Q: The bacterial toxin YoeB ends in a tyrosine, and that residue lies in the site this nanobody is modelled against.

The target is: MQPKFSDHAWEDYLYWHETDRKQVKRINALIEDIRRHPFEGIGKPEPLKHQLSGFWSRRIDDRHRLVYAVDGDDILIAQCRDHY

The starting nanobody is: QVQLQESGGGLVQPGSSLRLSCAASGFTFSEYDMHWVRQAPGKGPEWVSIILSDGRITNYATSVKGRFSISRDNPSKTLYLQMNSLRPEDSAVYYCARPKSRRLYIGLGIDLDYRGQGTQVTVSS

Modelled complex:
Amino acid sequence: MQPKFSDHAWEDYLYWHETDRKQVKRINALIEDIRRHPFEGIGKPEPLKHQLSGFWSRRIDDRHRLVYAVDGDDILIAQCRDHY
Amino acid sequence: QVQLQESGGGLVQPGSSLRLSCAASGFTFSEYDMHWVRQAPGKGPEWVSIILSDGRITNYATSVKGRFSISRDNPSKTLYLQMNSLRPEDSAVYYCARPKSRRLYIGLGIDLDYRGQGTQVTVSS
Repeated sequence: MQPKFSDHAWEDYLYWHETDRKQVKRINALIEDIRRHPFEGIGKPEPLKHQLSGFWSRRIDDRHRLVYAVDGDDILIAQCRDHY
Repeated sequence: QVQLQESGGGLVQPGSSLRLSCAASGFTFSEYDMHWVRQAPGKGPEWVSIILSDGRITNYATSVKGRFSISRDNPSKTLYLQMNSLRPEDSAVYYCARPKSRRLYIGLGIDLDYRGQGTQVTVSS
């Protein structure tokens, strides 16, 4: 499986590279776990509901989520900062 | 000011196809993720599909996955929904919608504040 970042997700990823390298390491670990177990594993994977039905989230920390979807052999990363 | 105008609905038989369009103005269309939502009489809004601002990531409600295809043309500021293999339960007013923020919210109360007047799709045998 290959991660594909949206423009917004890439901006988030770069933001973490500049501000908190620990969060980059966490995001990378979550992506690797998604590759092995797309819908279970670390970060409390949850299917999203309502207007975000069809996406999943995993916790980066209490405030931030990795928002993703699995499309065939791709991991589509929509956002990796905030969760409100 | 944000304006969205849906078109392309109609009365069709089960198994038919329709293509909906949404003309957008009053904001930088290419910077926003866009959604389709639908509302049947007497029911709350049901989320149908999302396409992210660059058009590269799409997703769908399980009830329409494999039958509907969302797309966008950022230069013409137009959002599309191709609806194939239509069923009576797809009958609804369809709205294109823009979120309030360029950020995805995964908590409660994510609001698709901006929508058009909608276009009626009726699938009847």

How should I read the mutants?

A: Every structure and outcome is computed, and nothing is measured. Each mutant is built on the running best and compared with it. Numbering is sequential along each chain, with no antibody scheme.

Q: Does G109E, in CDR3, tend to improve or spoil binding?

A: It tends to improve predicted binding, and this mutant becomes the running best. Gly109 has no steady target contact, whereas Glu109 rests against target His50, probably helping by reaching a ring that glycine cannot. Binder Asp54 also gains contact with target Ser6.

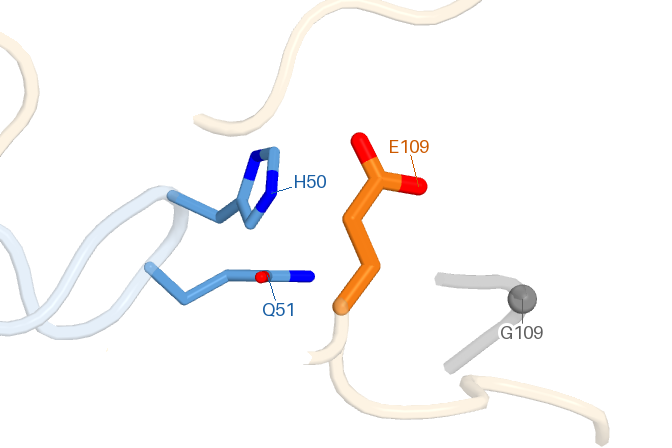
G109E near target His50 and Gln51, with the old binder overlaid on the new pose, the old residue gray, the new orange and the target's blue. Each close-up shows one of several predicted models, with close polar atoms joined by dashes; the description keeps to bonds found in a majority of the models.

Q: What's R56L, in CDR2, likely to do to binding?

A: It is predicted to enhance it, and it carries forward. Arg56 forms a salt bridge with target Asp7 and a hydrogen bond to the backbone of target Phe5. Leu56 trades these for packing against target Lys4 and Ser6. A compact nonpolar side chain may suit this stretch because it costs less to immobilise and strip of water.

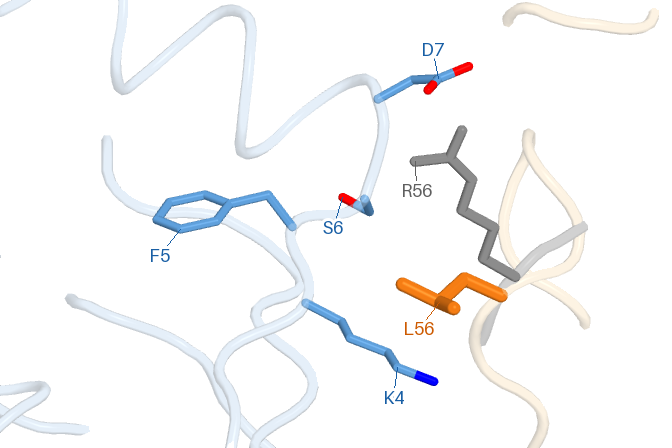
R56L beside target Lys4, Phe5, Ser6 and Asp7.

Q: Would you expect R102K with L108G, both in CDR3, to destabilise the complex?

A: No, the complex is predicted to be stabilised, and both join the running best. Residue 102 only grazes target His8 either way. Leu108 brushes target His50, and Gly108 brushes His50 and Gln51. Binder Ile106 loses a backbone hydrogen bond with target His83. These contacts don't explain the gain, and neither substitution can be credited alone.

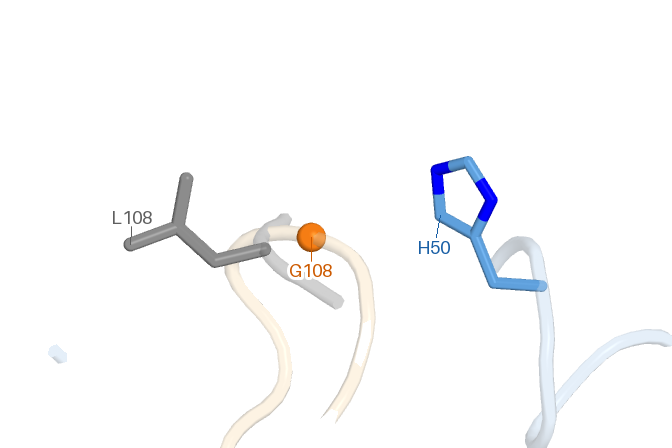
L108G beside target His50.

Q: Does D54K, in CDR2, reduce binding?

A: Yes, predicted binding falls sharply, so Asp54 stays. Asp54 lies against target Ser6 and Asp7 and hydrogen-bonds to the Asp7 backbone, despite their like charges. Lys54 still touches Asp7 but lacks that bond, and binder Leu56 loses target Lys4 and Ser6. The local fit appears to matter more than pairing opposite charges.

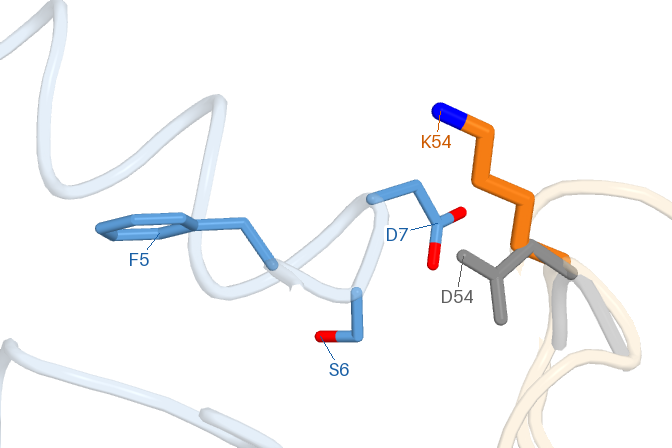
D54K beside target Phe5, Ser6 and Asp7.

Q: How would you characterise the impact of R103K with Y105D, in CDR3, on the bound state?

A: The modelled bound state is destabilised, and the pair is dropped. Arg103 forms salt bridges with target Asp12 and Asp82, and hydrogen bonds with target Gln79 and the Arg81 backbone. Lys103 keeps only the Asp82 bridge and sits near the positive Arg81. Residue 105 contacts target Tyr84 either way. Lysine probably cannot match arginine's broad bonding group, though Y105D may contribute.

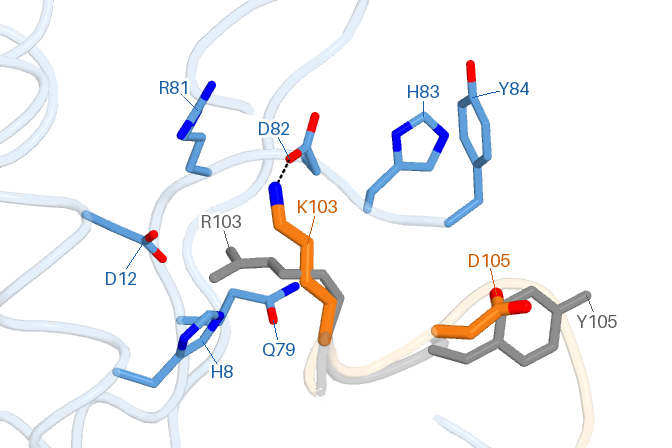
R103K and Y105D among target His8, Asp12, Gln79, Arg81, Asp82, His83 and Tyr84.

Q: Is complex formation favoured or disfavoured by I50V, in CDR2?

A: Disfavoured in the prediction, so Ile50 remains. Both side chains only skim target Gln51. Elsewhere, binder Ile106 loses target Val67 but gains a backbone bond with His83, while binder Leu104 shifts from target Leu52 to Ala78 and Gln79. The effect may be indirect, through the seating of CDR3.

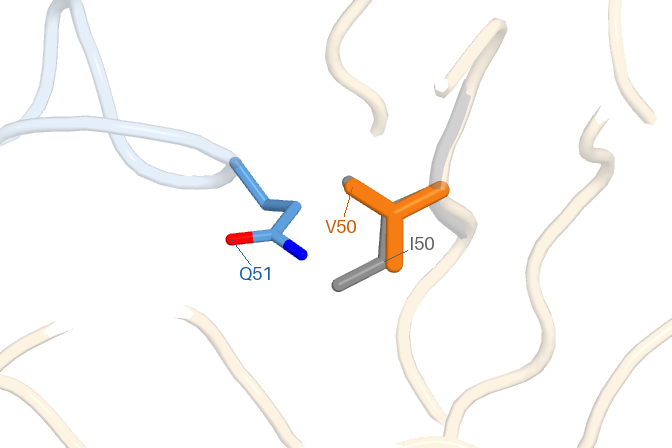
I50V beside target Gln51.

Q: Does D54Y, in CDR2, tend to improve or spoil binding?

A: It is predicted to spoil it badly, and is set aside. Tyr54 touches target Asp7 without the backbone hydrogen bond, and both it and binder Leu56 lack the earlier packing on target Ser6. Aromatic bulk seems a poor replacement for a short hydrogen-bond acceptor.

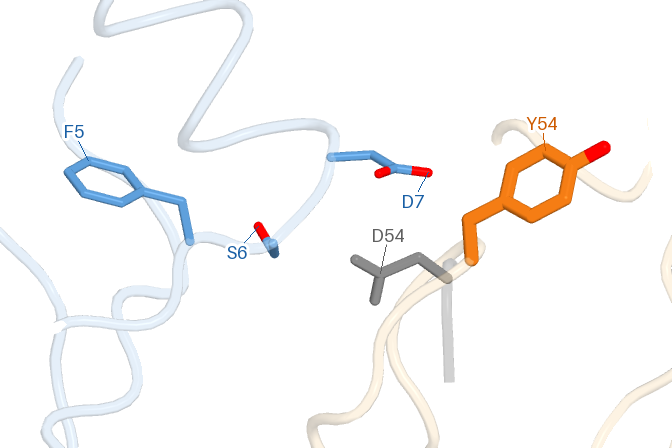
D54Y beside target Phe5, Ser6 and Asp7.

Q: What are D54N in CDR2 and Y105K in CDR3 likely to do together?

A: They are expected to diminish binding greatly, and neither is kept. Asn54 touches target Asp7 but loses the backbone bond, and binder Leu56 leaves target Lys4 and Ser6. Lys105 gives up tyrosine's packing on target Tyr84 and only grazes target Leu52. New contacts from binder Lys102 and Leu104 apparently don't compensate. Even aspartate's amide counterpart misses the bond here, although either substitution could drive the loss.

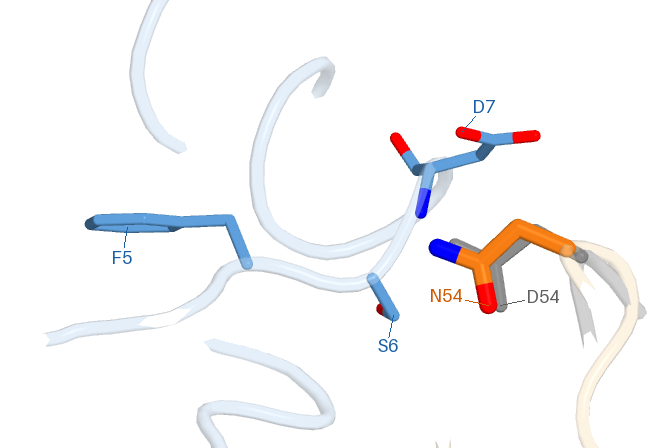
D54N beside target Phe5, Ser6 and Asp7.

Q: Would you expect S53N in CDR2 with E109D in CDR3 to destabilise the complex?

A: Yes, destabilisation is predicted, so the running best stands. Binder Ser53 brushes target His8, and Asn53 brushes Asp7 too. Asp109 keeps glutamate's contact with target His50 and adds a hydrogen bond, while binder Glu31 loses its backbone bond to target His8. The contacts offer no clear cause.

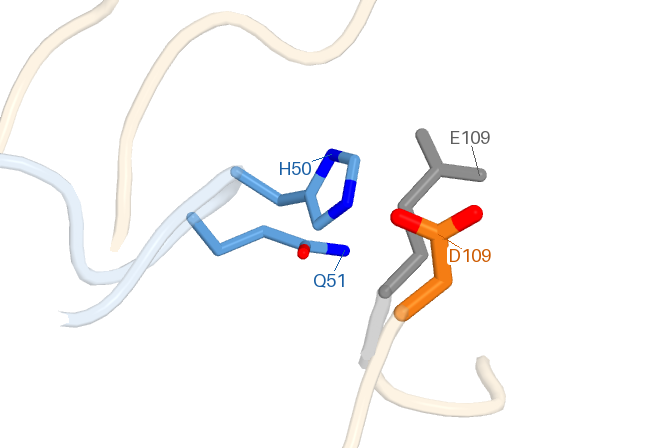
E109D beside target His50 and Gln51.

Q: Does D54R, in CDR2, reduce binding?

A: Yes, computed binding drops steeply, and the mutant is discarded. Like lysine, Arg54 touches target Asp7 without bonding to its backbone, and binder Leu56 loses target Lys4 and Ser6. A new contact between binder Ile110 and target Leu52 doesn't appear to offset that.

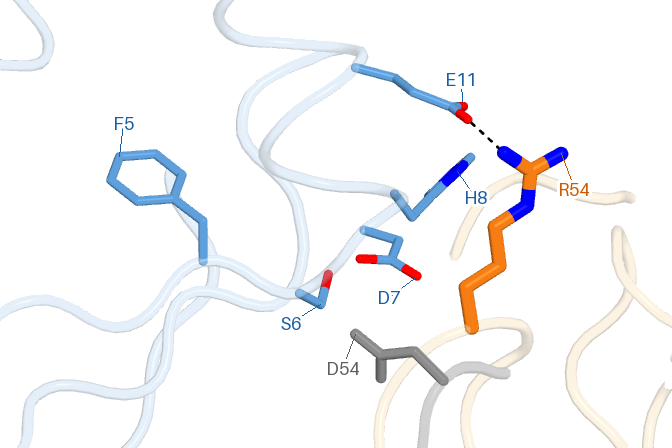
D54R among target Phe5, Ser6, Asp7, His8 and Glu11.

Q: How do I106Q and I110N together, in CDR3, affect the bound state?

A: The modelled bound state is strongly destabilised, so both isoleucines stay. Ile106 nestles among target Leu48, Arg65, Val67 and His83. Gln106 keeps Leu48 but otherwise moves to target Lys49, Leu52 and Tyr84, bonding to the Lys49 backbone. Ile110 holds target Gln51 through packing and a backbone hydrogen bond, whereas Asn110 makes no lasting contact. Binder Glu109 also loses target His50. Polar amides probably suit these spots poorly, though their effects can't be separated.

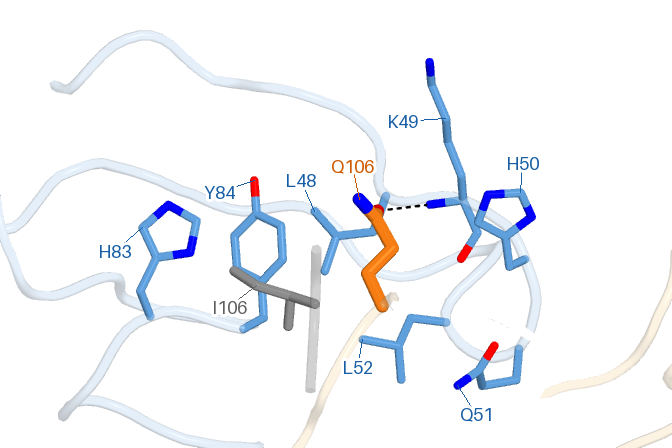
I106Q among target Leu48, Lys49, His50, Gln51, Leu52, His83 and Tyr84.

Q: Is complex formation favoured or disfavoured by L52D in CDR2 with G107D in CDR3?

A: Disfavoured, as modelled, and neither carries forward. Binder Leu52 rests on target Ala78, while Asp52 merely skims target Ser6. Gly107 grazes target Tyr84, and Asp107 grazes His83 as well. Binder His35, Asp54 and Ile106 lose packing on target Gln51, Ser6 and Val67, respectively. Losing leucine's nonpolar contact is a plausible cause, but it isn't isolated.

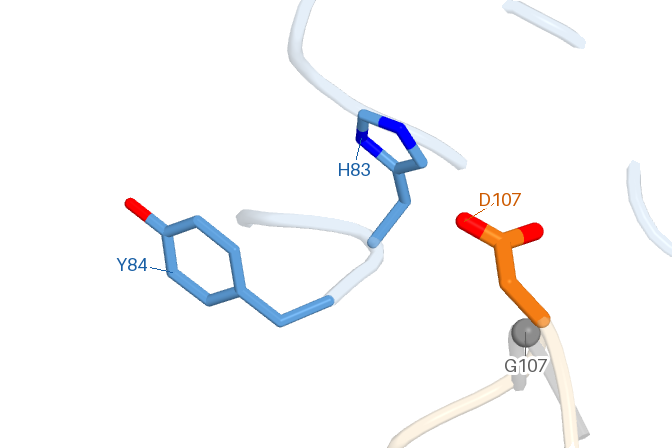
G107D beside target His83 and Tyr84.

Q: Does R103D, in CDR3, tend to improve or spoil binding?

A: It tends to spoil predicted binding, so Arg103 is retained. Arginine's network with target Asp12, Gln79, Arg81 and Asp82 disappears, leaving Asp103 against target His83. Binder Ile106 trades target His83 for Leu52, and binder Glu31 loses its bond to target His8. A spot flanked by aspartates presumably prefers a positive partner.

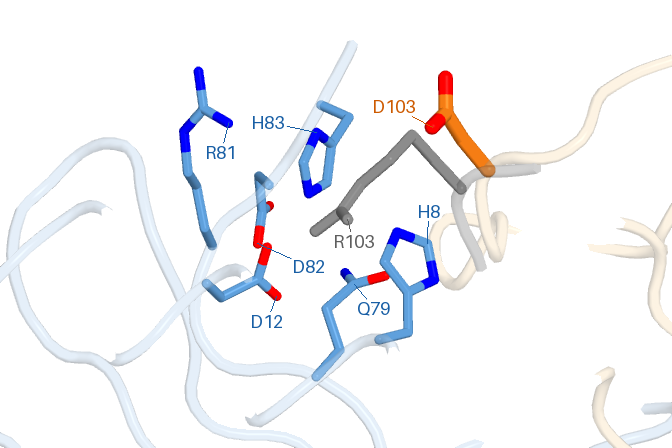
R103D among target His8, Asp12, Gln79, Arg81, Asp82 and His83.

Q: What's D54H, in CDR2, likely to do to binding?

A: It is predicted to diminish it severely, and isn't adopted. His54 preserves packing on target Ser6 and Asp7, yet the backbone hydrogen bond goes, along with binder Leu56's contacts to target Lys4 and Ser6. Every replacement for Asp54 loses that bond and some Leu56 packing, suggesting that aspartate anchors this part of the loop.

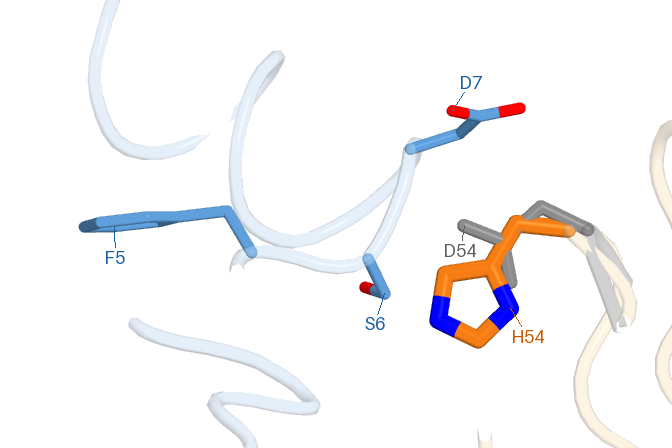
D54H beside target Phe5, Ser6 and Asp7.

Q: Would you expect L104V with I110Y, in CDR3, to destabilise the complex?

A: Yes, by a wide margin in the prediction, so both are left out. Val104 keeps leucine's contact with target Leu52 and its backbone bond to target Gln79, adding packing there. Tyr110 lies against target Gln51 and Leu52 but loses isoleucine's backbone bond to Gln51. Binder Arg103 loses its bridge to target Asp82, while binder Lys102 gains a backbone bond to target His8. The larger ring may displace the loop, but valine could share responsibility.

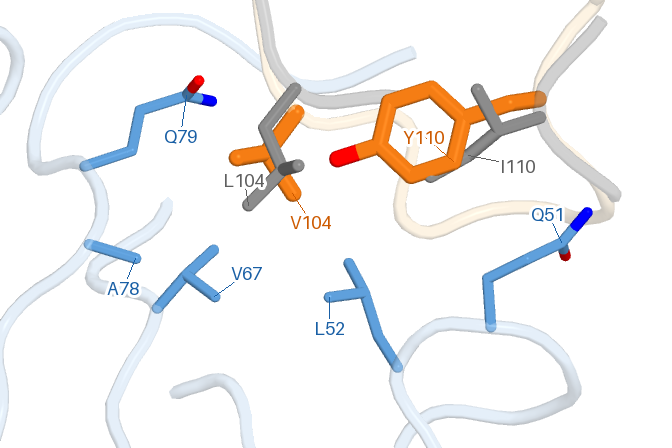
L104V and I110Y among target Gln51, Leu52, Val67, Ala78 and Gln79.

Q: Does I106R, in CDR3, reduce binding?

A: Yes, predicted binding is far weaker, and Ile106 stays. Arg106 hydrogen-bonds with target His83 and the Tyr84 backbone but abandons isoleucine's packing on target Leu48, Arg65 and Val67. A partly nonpolar patch that already holds an arginine is probably inhospitable to another.

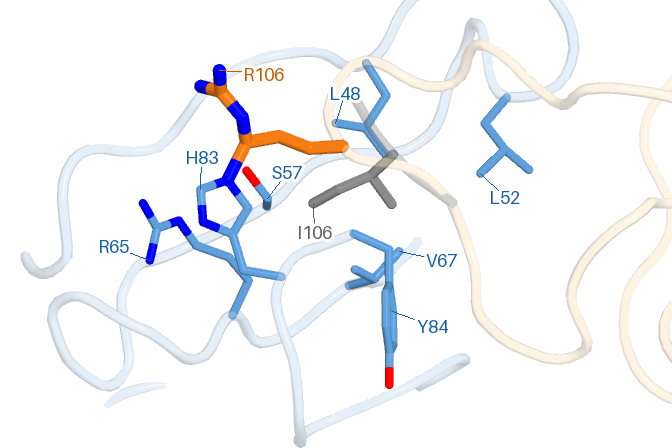
I106R among target Leu48, Leu52, Ser57, Arg65, Val67, His83 and Tyr84.

Q: Which design comes out best overall?

A: The one carrying G109E, R56L, R102K and L108G. It is predicted to bind far better than the start, with a confidently modelled interface.

Its sequence is: QVQLQESGGGLVQPGSSLRLSCAASGFTFSEYDMHWVRQAPGKGPEWVSIILSDGLITNYATSVKGRFSISRDNPSKTLYLQMNSLRPEDSAVYYCARPKSKRLYIGGEIDLDYRGQGTQVTVSS

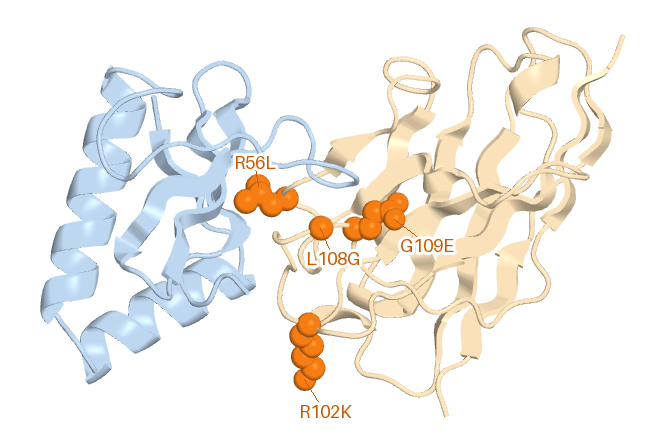
The final complex, with the target pale blue, the binder pale orange and side chains that differ from the start as orange spheres.

Q: What does this target want from a binder?

A: In CDR2, the predictions favour Asp54 bonding to the backbone of target Asp7, flanked by leucines: binder Leu56 on target Lys4 and Ser6, and, less certainly, binder Leu52 on target Ala78. They also prefer isoleucine to valine at binder position 50.

In CDR3, they favour Arg103 bridging target Asp12 and Asp82, nonpolar Ile106 against target Leu48 and Val67, and Glu109 reaching target His50. Binder Leu104, Tyr105 and Ile110 meet target Gln79, Tyr84 and Gln51, respectively, and seem worth keeping, as do binder Lys102 and Gly108, though that evidence comes only from paired substitutions.

The predictions argue against an acid at binder position 103, against trading Ile106's packing for polar contacts, and against replacing Asp54 simply because it sits near a like charge.